Q: What is the target, and where does the binder sit?

A: The target is an Actinomycetes 8-oxo-dGTP diphosphatase, an enzyme that clears an oxidized nucleotide. The site consists of proline-rich loops bordered by charged residues and a stretch of helix. All structures and binding effects described here are computed predictions, not laboratory measurements.

Q: Here is the target: MTQIVVGGAVTRGGRVLAARRLAPVPGWEFPGGKVEPGETDAQALVRELEEELGVVARVTGALPGEWPLPKPGFVLRVLLAELVPGSPEPGARDDHDALRWLTPDQLPAVDWLPQDREAAAVLADHLDPARG

And here is the starting antibody Fv: VH: EVQLQESGPSLVKPSQTLSLTCSVTGDSVTSDVWSWIRKFPGNKLEYMGYIALKGKSDYHPSLKSRISITRDTSKNQHYLQLSSVTTEDTATYYCANLNKGYWGEGTLVTVSA VL: DIVLTQSPATLSVTPGDSVSLSCRASQSIYDAVHWYQQKSHESPRLLIKYASTLESGIPSRFSGSGSGTDFTLSINSVETEDFGMYFCQQVWSDTLTFGGGTKLEIK

How do they meet?

A: Call the heavy chain HC and the light chain LC, each numbered sequentially rather than by an antibody scheme. HC Tyr50 rests on target Ala23 and Pro24, LC Tyr30 lies against the helix, and LC Trp92 covers target Pro68 to Pro70. Salt bridges join HC Lys56, LC Asp31 and LC Asp94 to target Asp95, Arg117 and Arg21, respectively.

Q: What do LC Y30W and LC L96F do?

A: Predicted affinity decreases, so the start remains the running best. LC Trp30 reaches target Pro68 but leaves Gln115, while LC Phe96 touches the same residues as the leucine. LC Trp92 loses its hydrogen bond to target Gln115 and LC Asp94 its salt bridge, suggesting that the extra bulk unsettles CDR-L3.

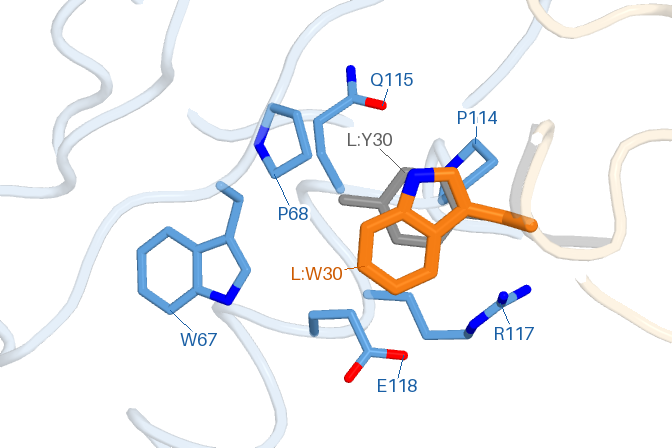
LC Y30W, with the old side chain gray and the new one orange, beside target Pro68, Pro114, Gln115 and Glu118 in blue. These views use one predicted model apiece and draw its polar contacts as dashes; the text follows the consensus of the predictions, so the two can differ.

Q: And HC Y50R with LC Y30I?

A: This variant is far less likely to bind, by the model. It cannot be placed reliably, so its contacts are unknown. Both replacements remove a ring lying against a target proline, a generally favorable pairing.

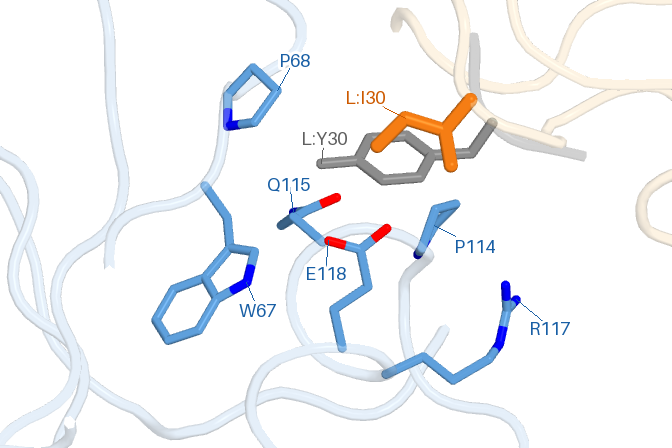
LC Y30I near target Trp67, Pro114, Gln115 and Glu118.

Q: What about HC L53S with LC S93G?

A: The pair is predicted to be helpful and gives the new running best. In CDR-H2, the serine gives up the leucine's contact with target Leu22 and grazes Asp97, while HC Ala52 settles against Leu22 instead. LC residue 93 still only brushes target Pro70. LC Tyr30 gains a hydrogen bond to the target Pro68 backbone, although HC Val33 loses contacts and the LC Asp94 salt bridge goes. Smaller side chains may let the loops reseat, but neither replacement is isolated.

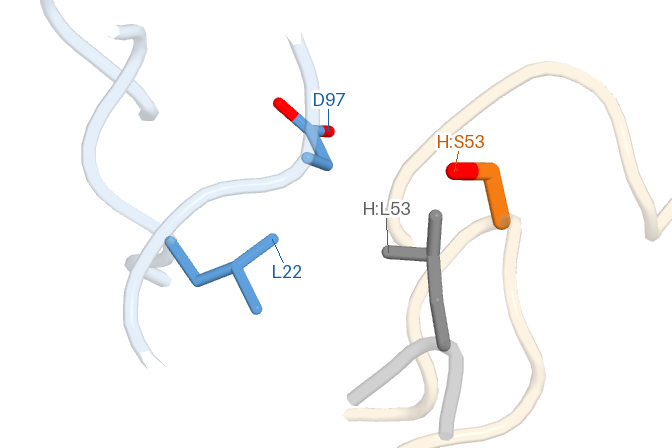
HC L53S beside target Leu22 and Asp97.

Q: How does HC Y50R fare with LC Y30K?

A: The modelled interaction gets much weaker, and no dependable structure emerges. The likely cost is trading two flat rings, one on target Pro24 and one on the helix, for flexible, charged chains.

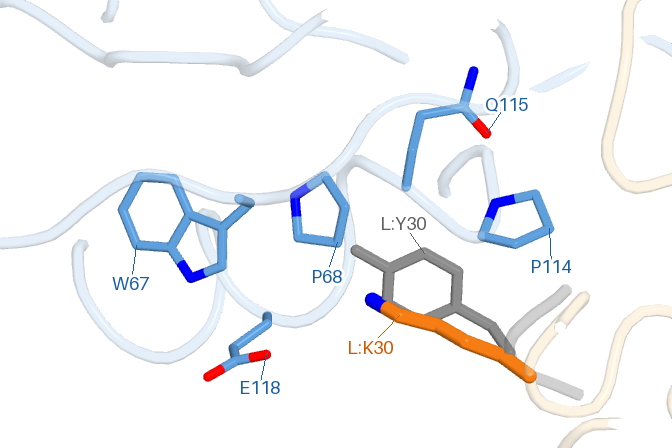
LC Y30K near target Pro68, Pro114 and Glu118.

Q: What happens with HC S35G, HC Y50K and LC W92Y?

A: Together they are predicted to destabilize the complex greatly. HC Gly35 loses the serine's faint touch on target Pro24. HC Lys50 still lies on target Ala23 and Pro24, and LC Tyr92 exchanges the hydrogen bond to target Gln115 for bonds to the Pro68 and Leu69 backbone. The contacts do not readily explain the drop, though holding lysine's charge against a nonpolar patch may be costly.

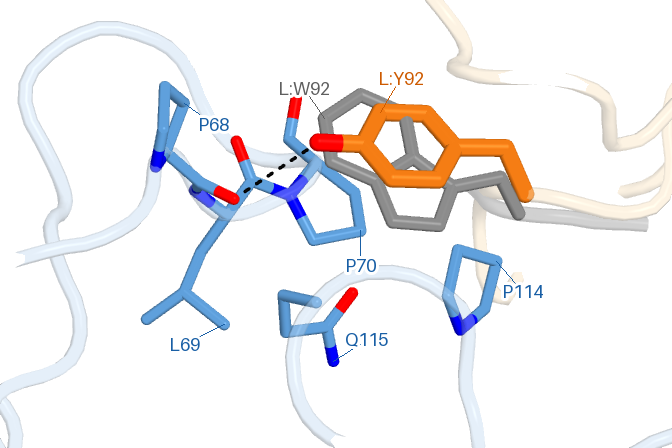
LC W92Y beside target Pro68, Leu69, Pro70 and Gln115.

Q: And HC K56S, LC A32S and LC D94E?

A: Predicted affinity decreases sharply. HC Lys56 has a salt bridge to target Asp95 and a hydrogen bond to the target Asp94 backbone, and the short, neutral serine keeps neither. Both LC positions make only glancing contact before and after, so the missing lysine is the likeliest cause.

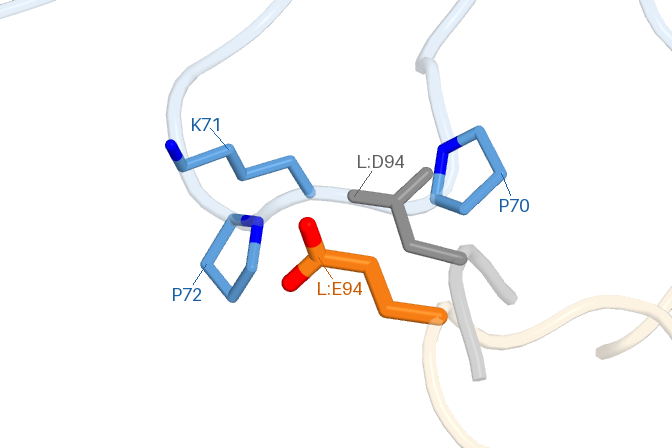
LC D94E near target Pro70, Lys71 and Pro72.

Q: What comes of HC D32H, HC L98I and LC D31L?

A: They are predicted to be harmful. HC Ile98 fits more closely against target Val25, but HC His32 loses the aspartate's salt bridge to target Arg20, and LC Leu31 loses the one to target Arg117. The added nonpolar contact apparently cannot repay those charge pairs.

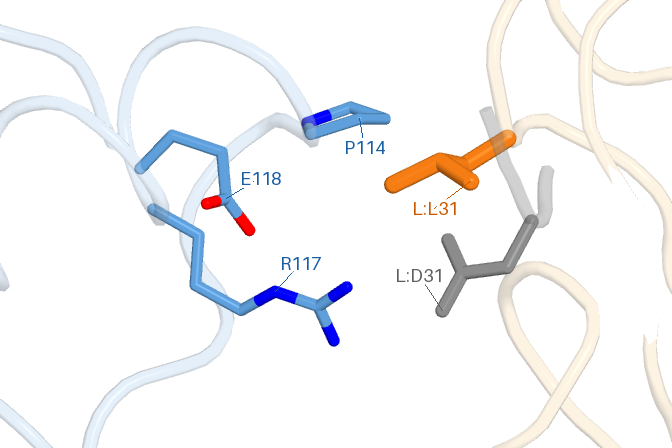
LC D31L beside target Pro114, Arg117 and Glu118.

Q: How about LC Q27S with LC Y30K?

A: By the model, binding becomes much less likely. LC Ser27 loses only a marginal contact with target Pro70. LC Lys30 forms a salt bridge with target Glu118 and a hydrogen bond to the Pro114 backbone, but surrenders the tyrosine's packing along the helix and its bond to target Pro68. LC Trp92 also loses its hold on target Leu69 and its hydrogen bond. A broad ring seems to be worth more here than a matched charge.

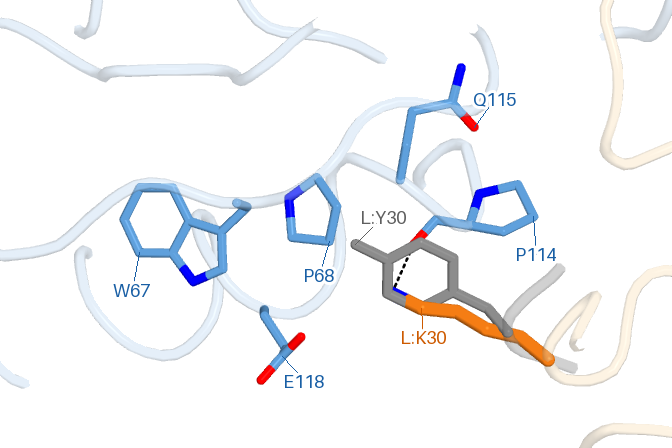
LC Y30K with target Pro68, Pro114, Gln115 and Glu118.

Q: What do HC Y50D, HC K56Q and LC Y50R do?

A: They are predicted to be very harmful, leaving the arrangement too uncertain to read. HC Asp50 brings charge to a position facing nonpolar residues, and HC Gln56 cannot form a salt bridge with target Asp95. LC Tyr50, in CDR-L2, only skims target Val25 and Pro114 beforehand, so its share is unclear.

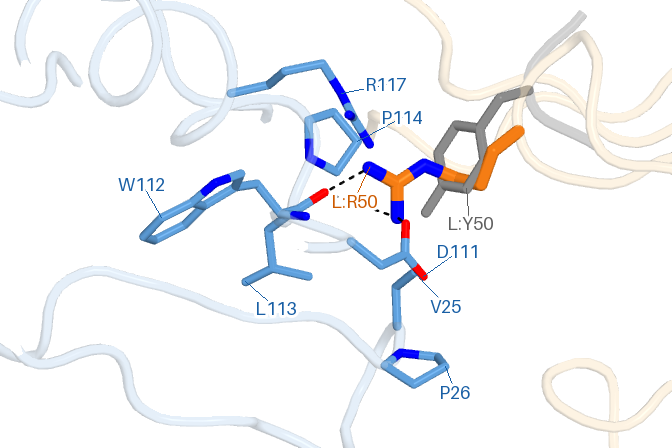
LC Y50R near target Val25, Asp111, Pro114 and Arg117.

Q: And HC Y50R with HC L98S?

A: Predicted affinity decreases steeply, with no trustworthy placement. HC Leu98, in CDR-H3, has only slight contact with target Pro24 and Val25, so suspicion falls mainly on losing HC Tyr50, though the leucine could also support its own loop.

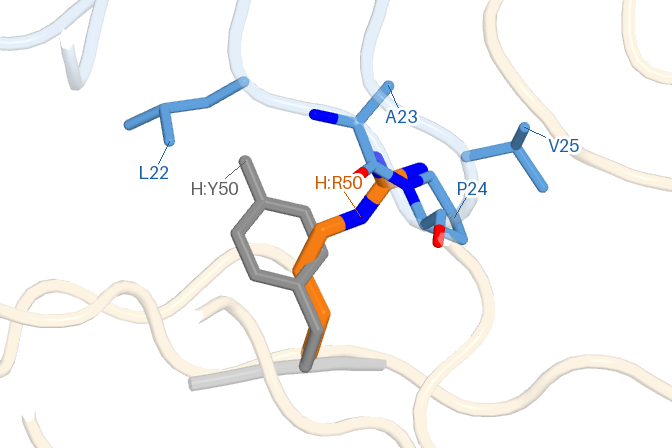
HC Y50R laid onto the running best's pose, beside target Leu22, Ala23, Pro24 and Val25.

Q: What about HC N99R, LC G93D and LC D94Y?

A: The modelled interaction gets weaker. HC Arg99 keeps the asparagine's contact with target Pro26 but sits near target Arg20, which probably repels it. LC Asp93 makes no lasting contact, while LC Tyr94 gains packing on target Ala23 and Pro24. LC Tyr30 and LC Trp92 both lose their hydrogen bonds, which may add to the cost.

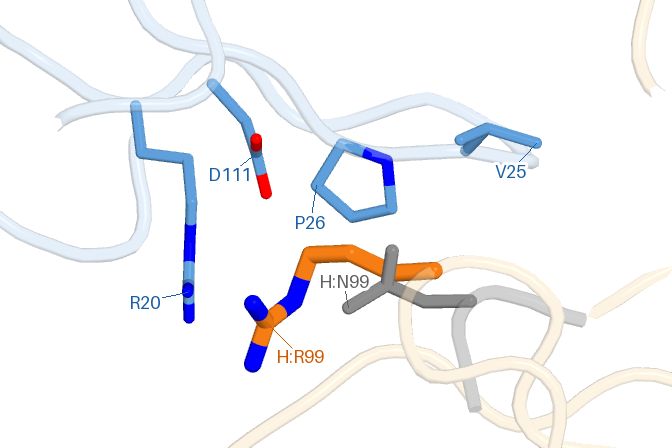
HC N99R near target Arg20, Val25 and Pro26.

Q: How do HC S57T, LC W92Y and LC G93S fare?

A: They are predicted to stabilize the complex, and this variant becomes the running best. LC Tyr92 gives up the tryptophan's contacts with target Pro114 and Gln115, but stays on target Leu69 and Pro70 and hydrogen-bonds to the Pro68 and Leu69 backbone. LC Asp94 regains its salt bridge, although HC Asp32 now sits near the like-charged target Asp97. HC residue 57 has no steady contact either way, and the restored LC Ser93 just grazes target Pro70.

The tyrosine's backbone bonds are a plausible source of the gain, but it is not isolated. The same bonds appear in the unfavorable variant carrying HC Y50K, where the other replacements presumably outweigh them.

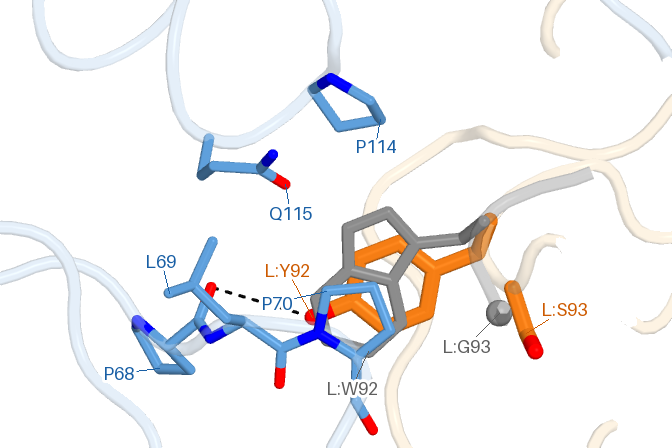
LC W92Y and LC G93S beside target Pro68, Leu69 and Pro70.

Q: What happens with HC D32A and HC Y50R?

A: The model makes this variant far less likely to bind and gives it no reliable position. Alanine would relieve any repulsion from target Asp97, but would also forfeit the salt bridge to target Arg20. With HC Tyr50 gone too, that trade cannot be judged.

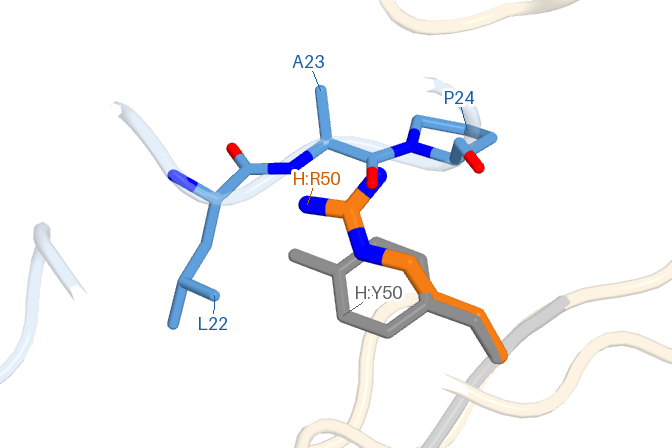
HC Y50R laid onto the running best's pose, near target Leu22, Ala23 and Pro24.

Q: And HC L98V, LC Y92N and LC S93V?

A: The modelled interaction gets far weaker. LC Asn92 still touches target Pro70 but loses the backbone bonds and the packing on Leu69, probably because it is too short. LC Val93 adds contact with target Pro70, and HC Val98 remains as peripheral as the leucine. The salt bridge from HC Asp32 to target Arg20 also disappears.

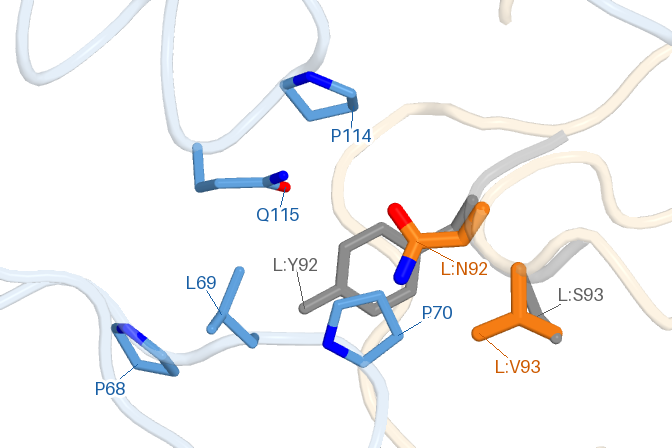
LC Y92N and LC S93V beside target Pro68, Leu69 and Pro70.

Q: Which design is best overall?

A: It is the one carrying HC L53S, HC S57T and LC W92Y, with LC residue 93 back to serine. Its predicted affinity is far higher than the start's, and its interface is modelled with confidence.

Its sequence is: VH: EVQLQESGPSLVKPSQTLSLTCSVTGDSVTSDVWSWIRKFPGNKLEYMGYIASKGKTDYHPSLKSRISITRDTSKNQHYLQLSSVTTEDTATYYCANLNKGYWGEGTLVTVSA VL: DIVLTQSPATLSVTPGDSVSLSCRASQSIYDAVHWYQQKSHESPRLLIKYASTLESGIPSRFSGSGSGTDFTLSINSVETEDFGMYFCQQVYSDTLTFGGGTKLEIK

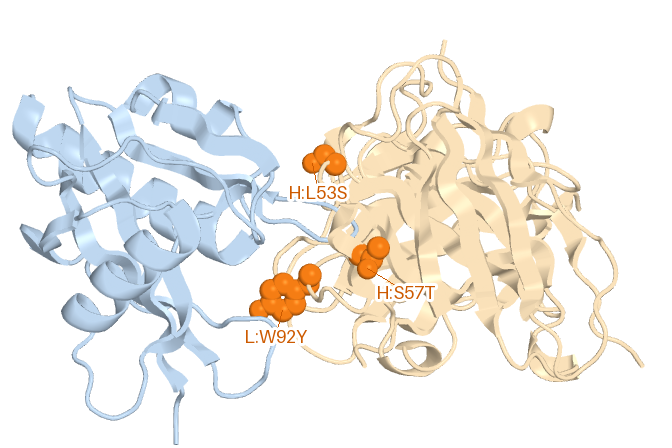
The whole final complex, with the target pale blue, the binder pale orange and the side chains that differ from the start as orange spheres.

Q: So what does this target want from a binder?

A: The predictions favor tyrosines against its prolines: HC Tyr50 on target Ala23 and Pro24, LC Tyr30 on the helix at target Pro114, and LC Tyr92 on target Leu69 and Pro70. The LC pair also hydrogen-bond to the target's loop backbone. Around them, the predictions favor complementary charges, with HC Asp32, LC Asp31 and LC Asp94 facing target Arg20, Arg117 and Arg21, and HC Lys56 facing target Asp95. Small residues appear to suit HC 53 and LC 93.

They disfavor charge at HC 50 most consistently. They also weigh against replacing LC Tyr30, shortening LC 92 to asparagine, removing the charges at HC 32, HC 56 or LC 31, and placing arginine beside target Arg20. Because every variant combines replacements, these preferences for single positions remain inferences.